Designing a minibinder against a flavin reductase

A glutamate sits on a loop of the flavin reductase (NADH) from Gemmatimonadota, sharing a patch of surface with a helix-borne tyrosine and an acidic strand. This patch is the target for a helical minibinder of 80 residues.

Target sequence: MTRPIQATIRTRDDDDGEAGEVRASDFREAVARWASGVAVLAARDGDEVEAITLTAFTPLSASPPLVLACVGNEAAVLYVLEEAGSFTLNLLAADDRRVASDFAQRMPVSPGRFTEGDPVLRGAIVSLVCDVWETHPGGDHRVVIGRVRRIVTGEEADPLLYYHREYRALAAPR

Starting binder: MLSFEELLELFKDGKISFEEMVRYMKENGADEKREAVKRFLEELERKEEENGSLSEVDKQLYRYMKYALPFLERHLKERQ

All structures and binding effects here are computed, not measured. Each step mutates the baseline, meaning the best design so far. Mutated residues always belong to the binder, and the partners they touch belong to the target.

Step 1 combines E19H, K26R, Y67K and R74Q. On binder helix 2, E19 touches E74 and A75, and K26 forms a salt bridge with E74, the loop glutamate. On helix 4, Y67 hydrogen-bonds to D45 and lies against E50, A76, Y79 and V80, while R74 pairs with E82. Bearing these substitutions, the binder is predicted to bind far less strongly. It finds no reliable placement, and no single mutation can be blamed.

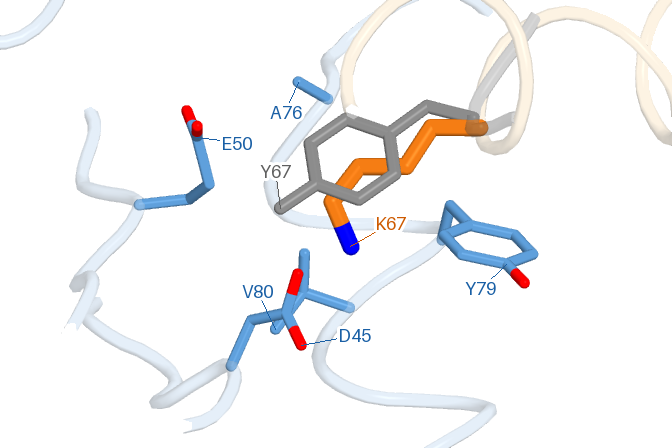
Y67K overlaid on the baseline pose, with the old side chain gray, the new one orange, and target D45, E50, A76, Y79 and V80 blue. The close-ups each come from a single predicted structure, whose polar contacts are dashed; the text follows the consensus of the predictions, so the two can differ.

Step 2 tries E20K, R23D, R63Q and R74P. E20 has no steady partner, but R23 pairs with E74, R63 with the strand's E48 and E50, and R74 with E82. The mutations severely compromise predicted affinity. The pose becomes uncertain, plausibly because arginines facing an acidic surface are gone, and proline may also distort helix 4.

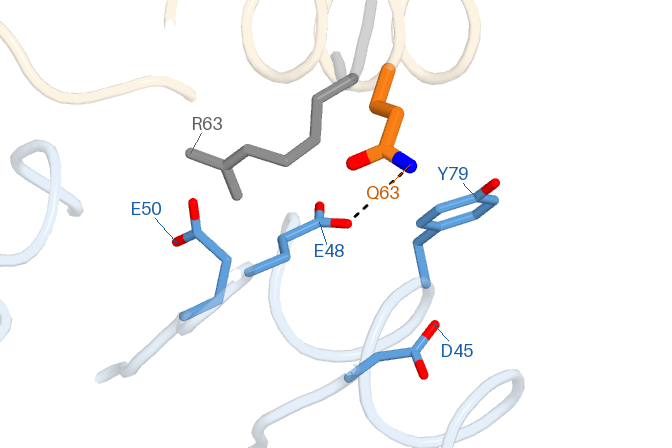
R63Q beside target D45, E48, E50 and Y79.

Step 3 pairs E19H with F71V, where the helix 4 phenylalanine touches N73, E74 and Y79. Modelled with the target, this variant seems a much weaker binder. No clear arrangement emerges. Valine may be too short here, though E19H could also be responsible.

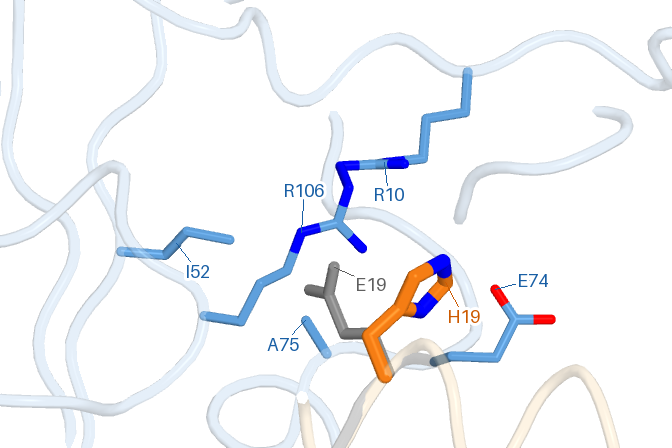
E19H overlaid on the baseline pose, near target E74, A75 and R106.

Step 4 joins Y67K to F18Y, at a helix 2 residue resting on E74, A75 and A76. The result is much weaker predicted binding, with no dependable pose. Lysine may be a poor substitute for a broad ring, or the added hydroxyl at 18 may crowd the loop.

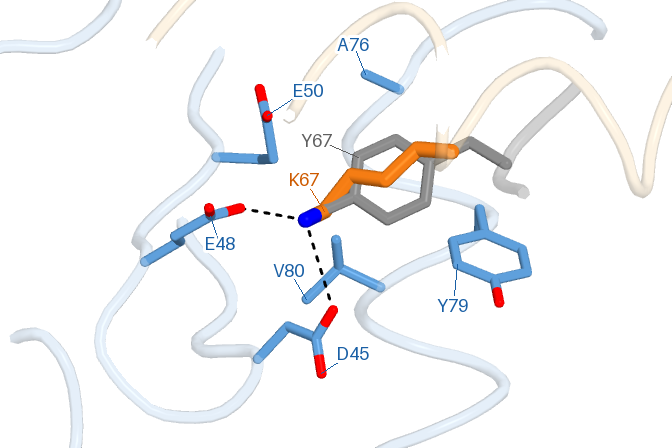
Y67K among target D45, E48, E50, A76, Y79 and V80.

Step 5 makes Q60F and F71I on helix 4. Q60 has no steady contact, while F71 spans N73, E74 and Y79. The prediction classes this mutant as affinity-enhancing, and it becomes the baseline. I71 touches only E74, and F60 has no steady partner. Binder K26 and R74 gain packing against E74 and R142 respectively, but other contacts lapse, so the gain has no clear explanation.

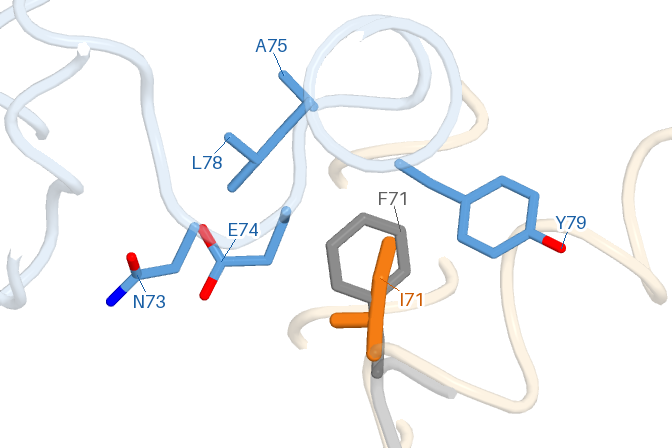
F71I beside target N73, E74, A75, L78 and Y79.

Step 6 brings S17Y, E20Y, K26R and Y67L. S17, in a loop, touches R106, E20 is free, K26 pairs with E74, and Y67 reaches from the target's strand to its helix. The variant is computed to be strongly affinity-lowering. The binder shifts: Y17 adds Q6, Y20 meets I9 and R26 keeps the salt bridge, but L67 retains only Y79. The new peripheral contacts apparently cannot make up for the lost ring.

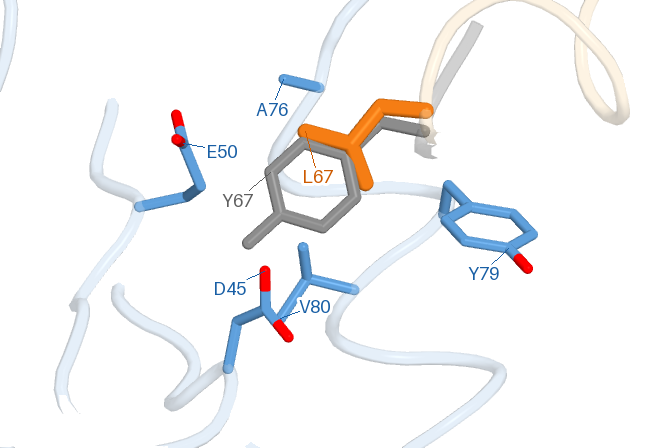
Y67L with target D45, E50, A76, Y79 and V80.

Step 7 introduces K15R, E19D, K26N and I71V. Loop residue K15 has no steady partner, and the others all touch E74. With these changes, the binder is expected to bind far less strongly. Its position is unresolved, perhaps partly because neutral asparagine cannot replace the K26 salt bridge.

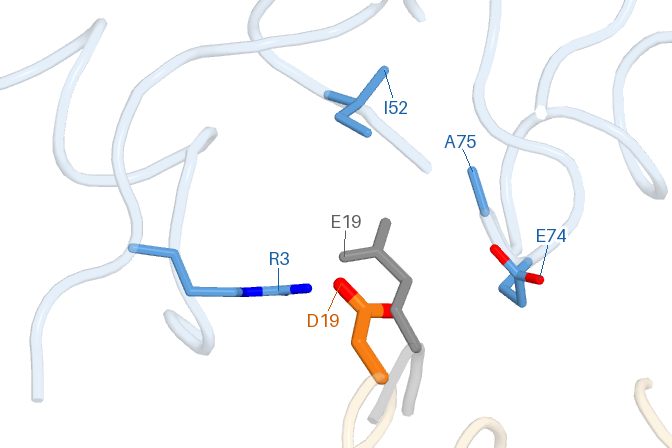
E19D overlaid on the baseline pose, near target I52, E74 and A75.

Step 8 takes E19D, shortening a side chain that touches E74 and A75, with D31E at a noncontacting helix 3 position. The pair leaves predicted affinity about the same, and neither is kept. D19 stays against E74 and forms a salt bridge with R106, while binder Y67 loses its packing on D45. A new salt bridge need not bring a net gain.

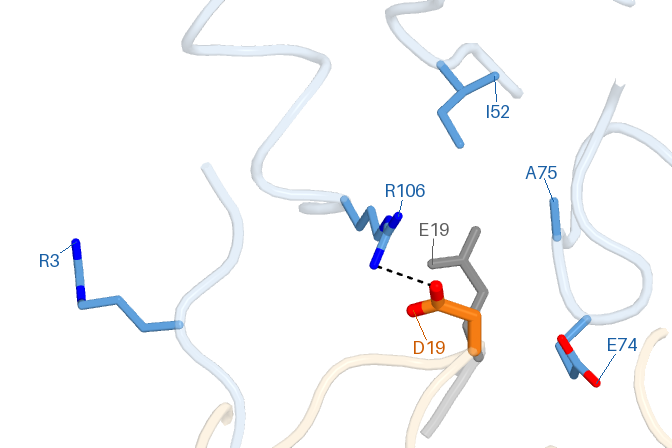
E19D with target I52, E74, A75 and R106.

Step 9 combines Y67K and R74M, replacing the ring against A76, Y79 and V80 and the arginine paired with E82. In the model, this looks like a far weaker binder, without a settled pose. Lysine might seem suited to the nearby acids, but every variant carrying it at 67 has fared badly, suggesting that packing matters more there than charge.

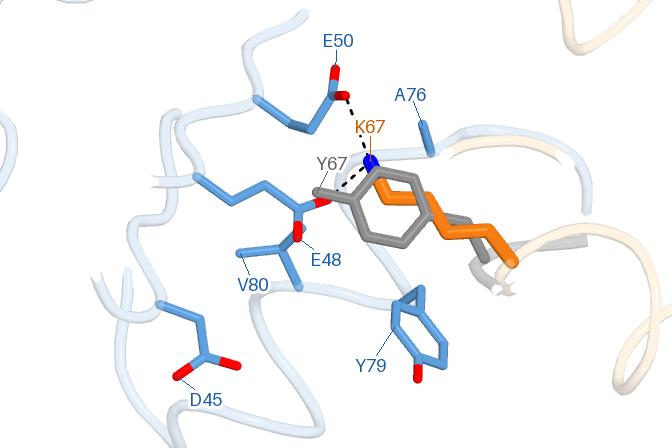
Y67K facing target D45, E48, E50, A76, Y79 and V80.

Step 10 applies R63M and R74G to the arginines that pair with E48 and E50, and with E82. What follows is much weaker computed binding and no trustworthy pose. Neither replacement can form a salt bridge, and glycine may loosen the helix.

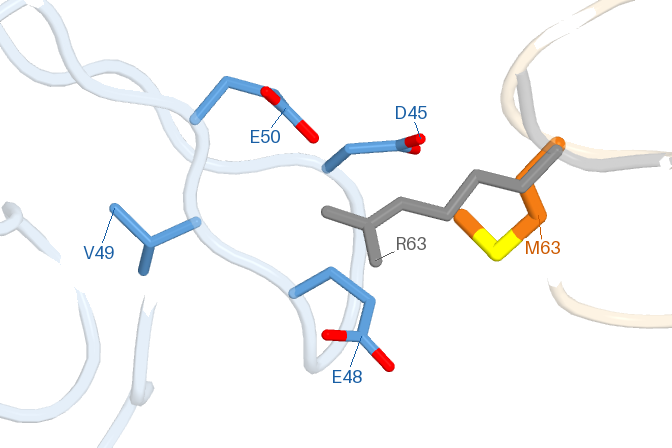
R63M overlaid on the baseline pose, beside target D45, E48, V49 and E50.

Step 11 tests V22E and R74Y. V22, on helix 2, rests against E74, and R74 meets E82 and R142. By prediction, the mutant is sharply affinity-reducing. Its placement is unclear, but putting an acid beside E74 while removing the partner of E82 is a likely cause.

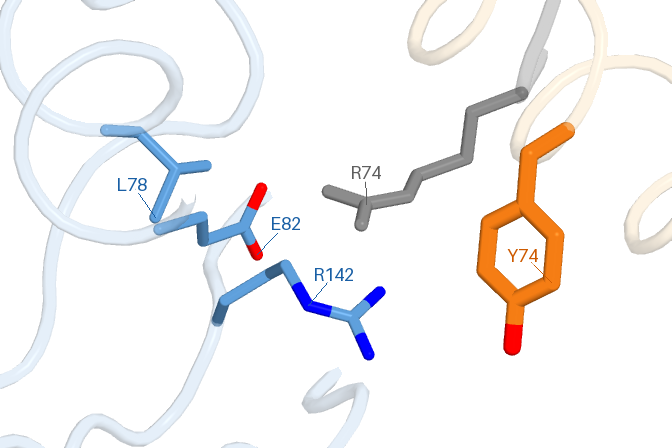
R74Y overlaid on the baseline pose, near target L78, E82 and R142.

Step 12 makes E19Q, R23Y, Y64L and Y67M. E19 and R23 contact E74, while Y64 and Y67 hydrogen-bond to E50 and D45 respectively. This variant is predicted to lower affinity greatly, and no convincing complex forms. Losing both hydroxyls and the R23 charge probably leaves the target's acids poorly matched.

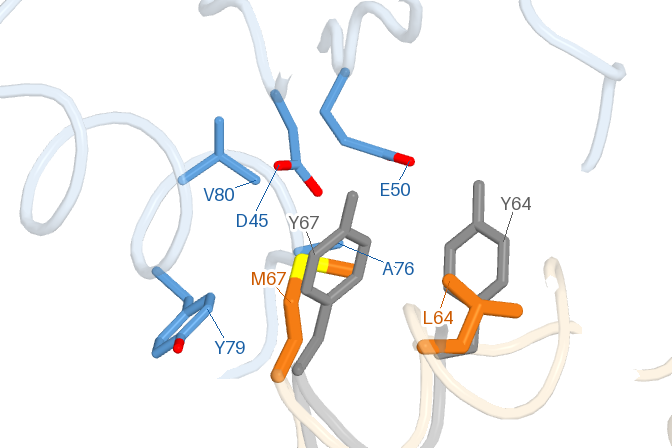
Y67M and Y64L overlaid on the baseline pose, with target D45, E50, A76, Y79 and V80.

Step 13 introduces K33Y, M65S, P70H and I71F. K33 and M65 have no steady partners, P70 touches Y79, and I71 touches E74. Carrying these mutations, the binder is predicted to bind more strongly, and it becomes the baseline. H70 stays on Y79, and the restored F71 reaches N73, E74, A75, L78 and Y79. Binder K66 now touches Y79 and takes over the E48 salt bridge from R63, which gains a hydrogen bond to the V49 backbone. Binder Y67 lets go of D45. Removing proline may let helix 4 seat better, though no mutation is tested alone.

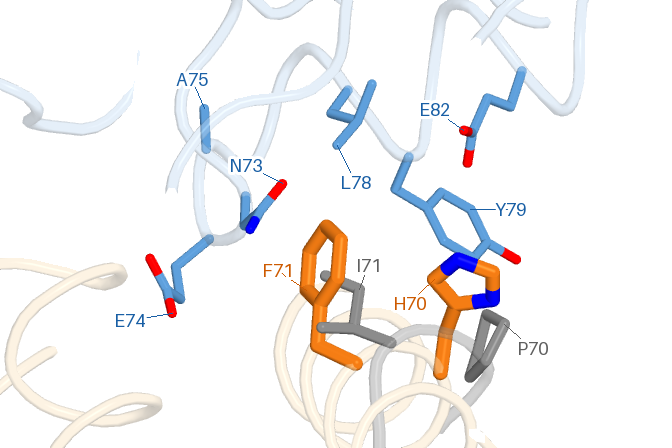
I71F and P70H with target N73, E74, A75, L78, Y79 and E82.

Step 14 moves to helix 1 with L10M and F11G, where L10 now touches I5 and F11 touches P108. The modelled variant appears to be a weaker binder. Both contacts disappear, as does one that binder F60 now makes with P108. The two phenylalanines may work together in covering that proline.

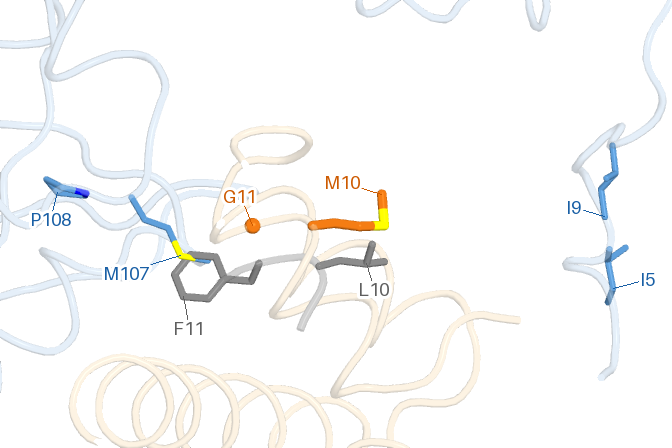
L10M and F11G near target I5, I9, M107 and P108.

Step 15 pairs E19D with L76I. E19 currently touches E74, A75 and R106, while L76 on helix 4 has no steady partner. Together they produce tighter predicted binding, and both enter the baseline. D19 touches only E74 and I76 makes no steady contact, so the contacts do not explain the improvement. Given the neutral result in step 8, L76I or the changed background may matter.

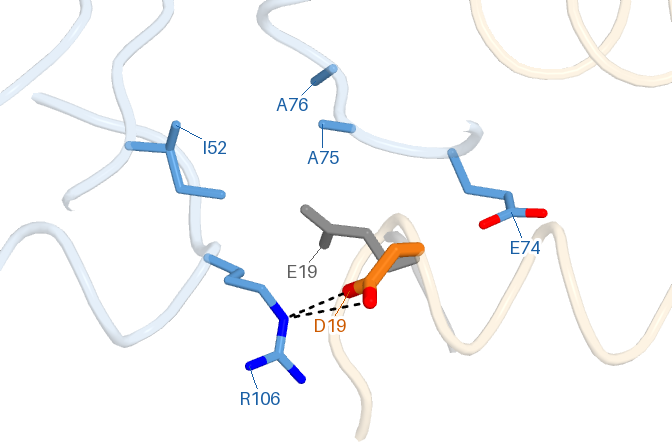
E19D beside target I52, E74, A75, A76 and R106.

Step 16 combines F11A, R63E, F71Y and E78Y. F11 covers P108, R63 grips the acidic strand, F71 lies against E74, A75, L78 and Y79, and E78 pairs with R142. The mutant is computed to be heavily affinity-reducing, with no well-defined pose. Reversing the charge beside E48 and E50 is one plausible cause among several.

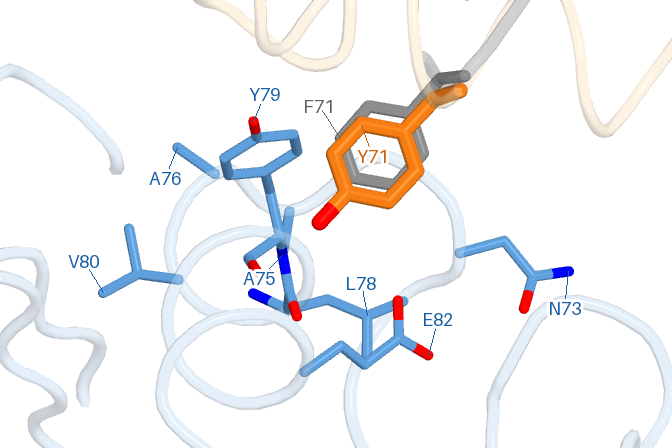
F71Y overlaid on the baseline pose, among target N73, A75, L78 and Y79.

Step 17 tries D19V and K66L. D19 touches E74, and K66 pairs with E48 while leaning on Y79. The variant is predicted to be strongly affinity-lowering. V19 still touches E74, but L66 has no steady partner, and binder R63 loses its backbone hydrogen bond to V49 as it regains a salt bridge with E48. The lysine may help organize this region, although D19V could contribute.

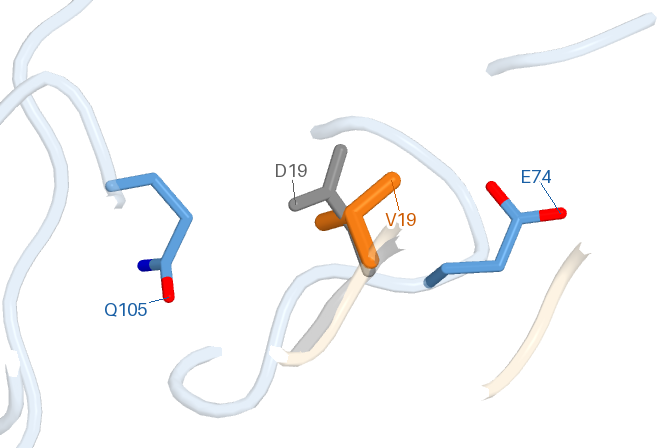
D19V with the baseline binder overlaid on the new pose, near target E74 and Q105.

The best design is the one from step 15, predicted to bind far better than the start and with a confidently modelled interface. It carries E19D, K33Y, Q60F, M65S, P70H and L76I, with position 71 back to phenylalanine.

Final binder: MLSFEELLELFKDGKISFDEMVRYMKENGADEYREAVKRFLEELERKEEENGSLSEVDKFLYRYSKYALHFLERHIKERQ

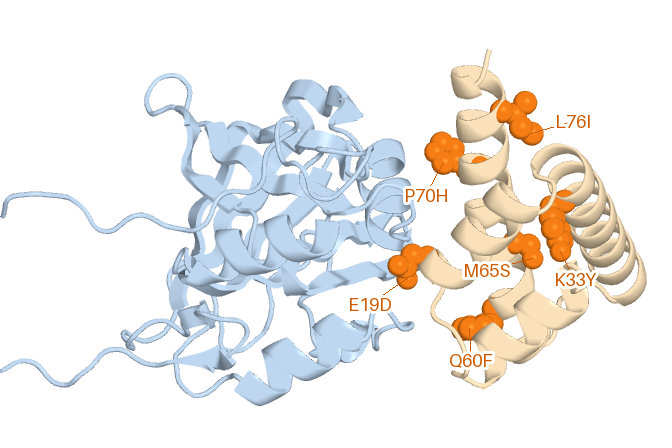
The whole final complex, with the target pale blue, the binder pale orange and side chains that differ from the start as orange spheres.

The predictions favor a binder that meets this target's acids with positive side chains: R23 and K26 for E74, R63 for E50, K66 for E48, and R74 for E82. Binder E78 supplies the opposite charge for R142. They also favor rings along helix 4, with Y64 and Y67 hydrogen-bonding to the acidic strand and Y67, H70 and F71 gathered around target Y79. Binder F18 and V22 provide nonpolar packing at the E74 loop, alongside a short aspartate at 19, while F11 and F60 cover P108.

Because the mutations come in groups, the warnings are inferences. The predictions disfavor replacing Y67 with a nonaromatic residue, stripping the basic side chains, adding acids at 22, 23 or 63, cutting back F11, and putting proline or glycine at 74.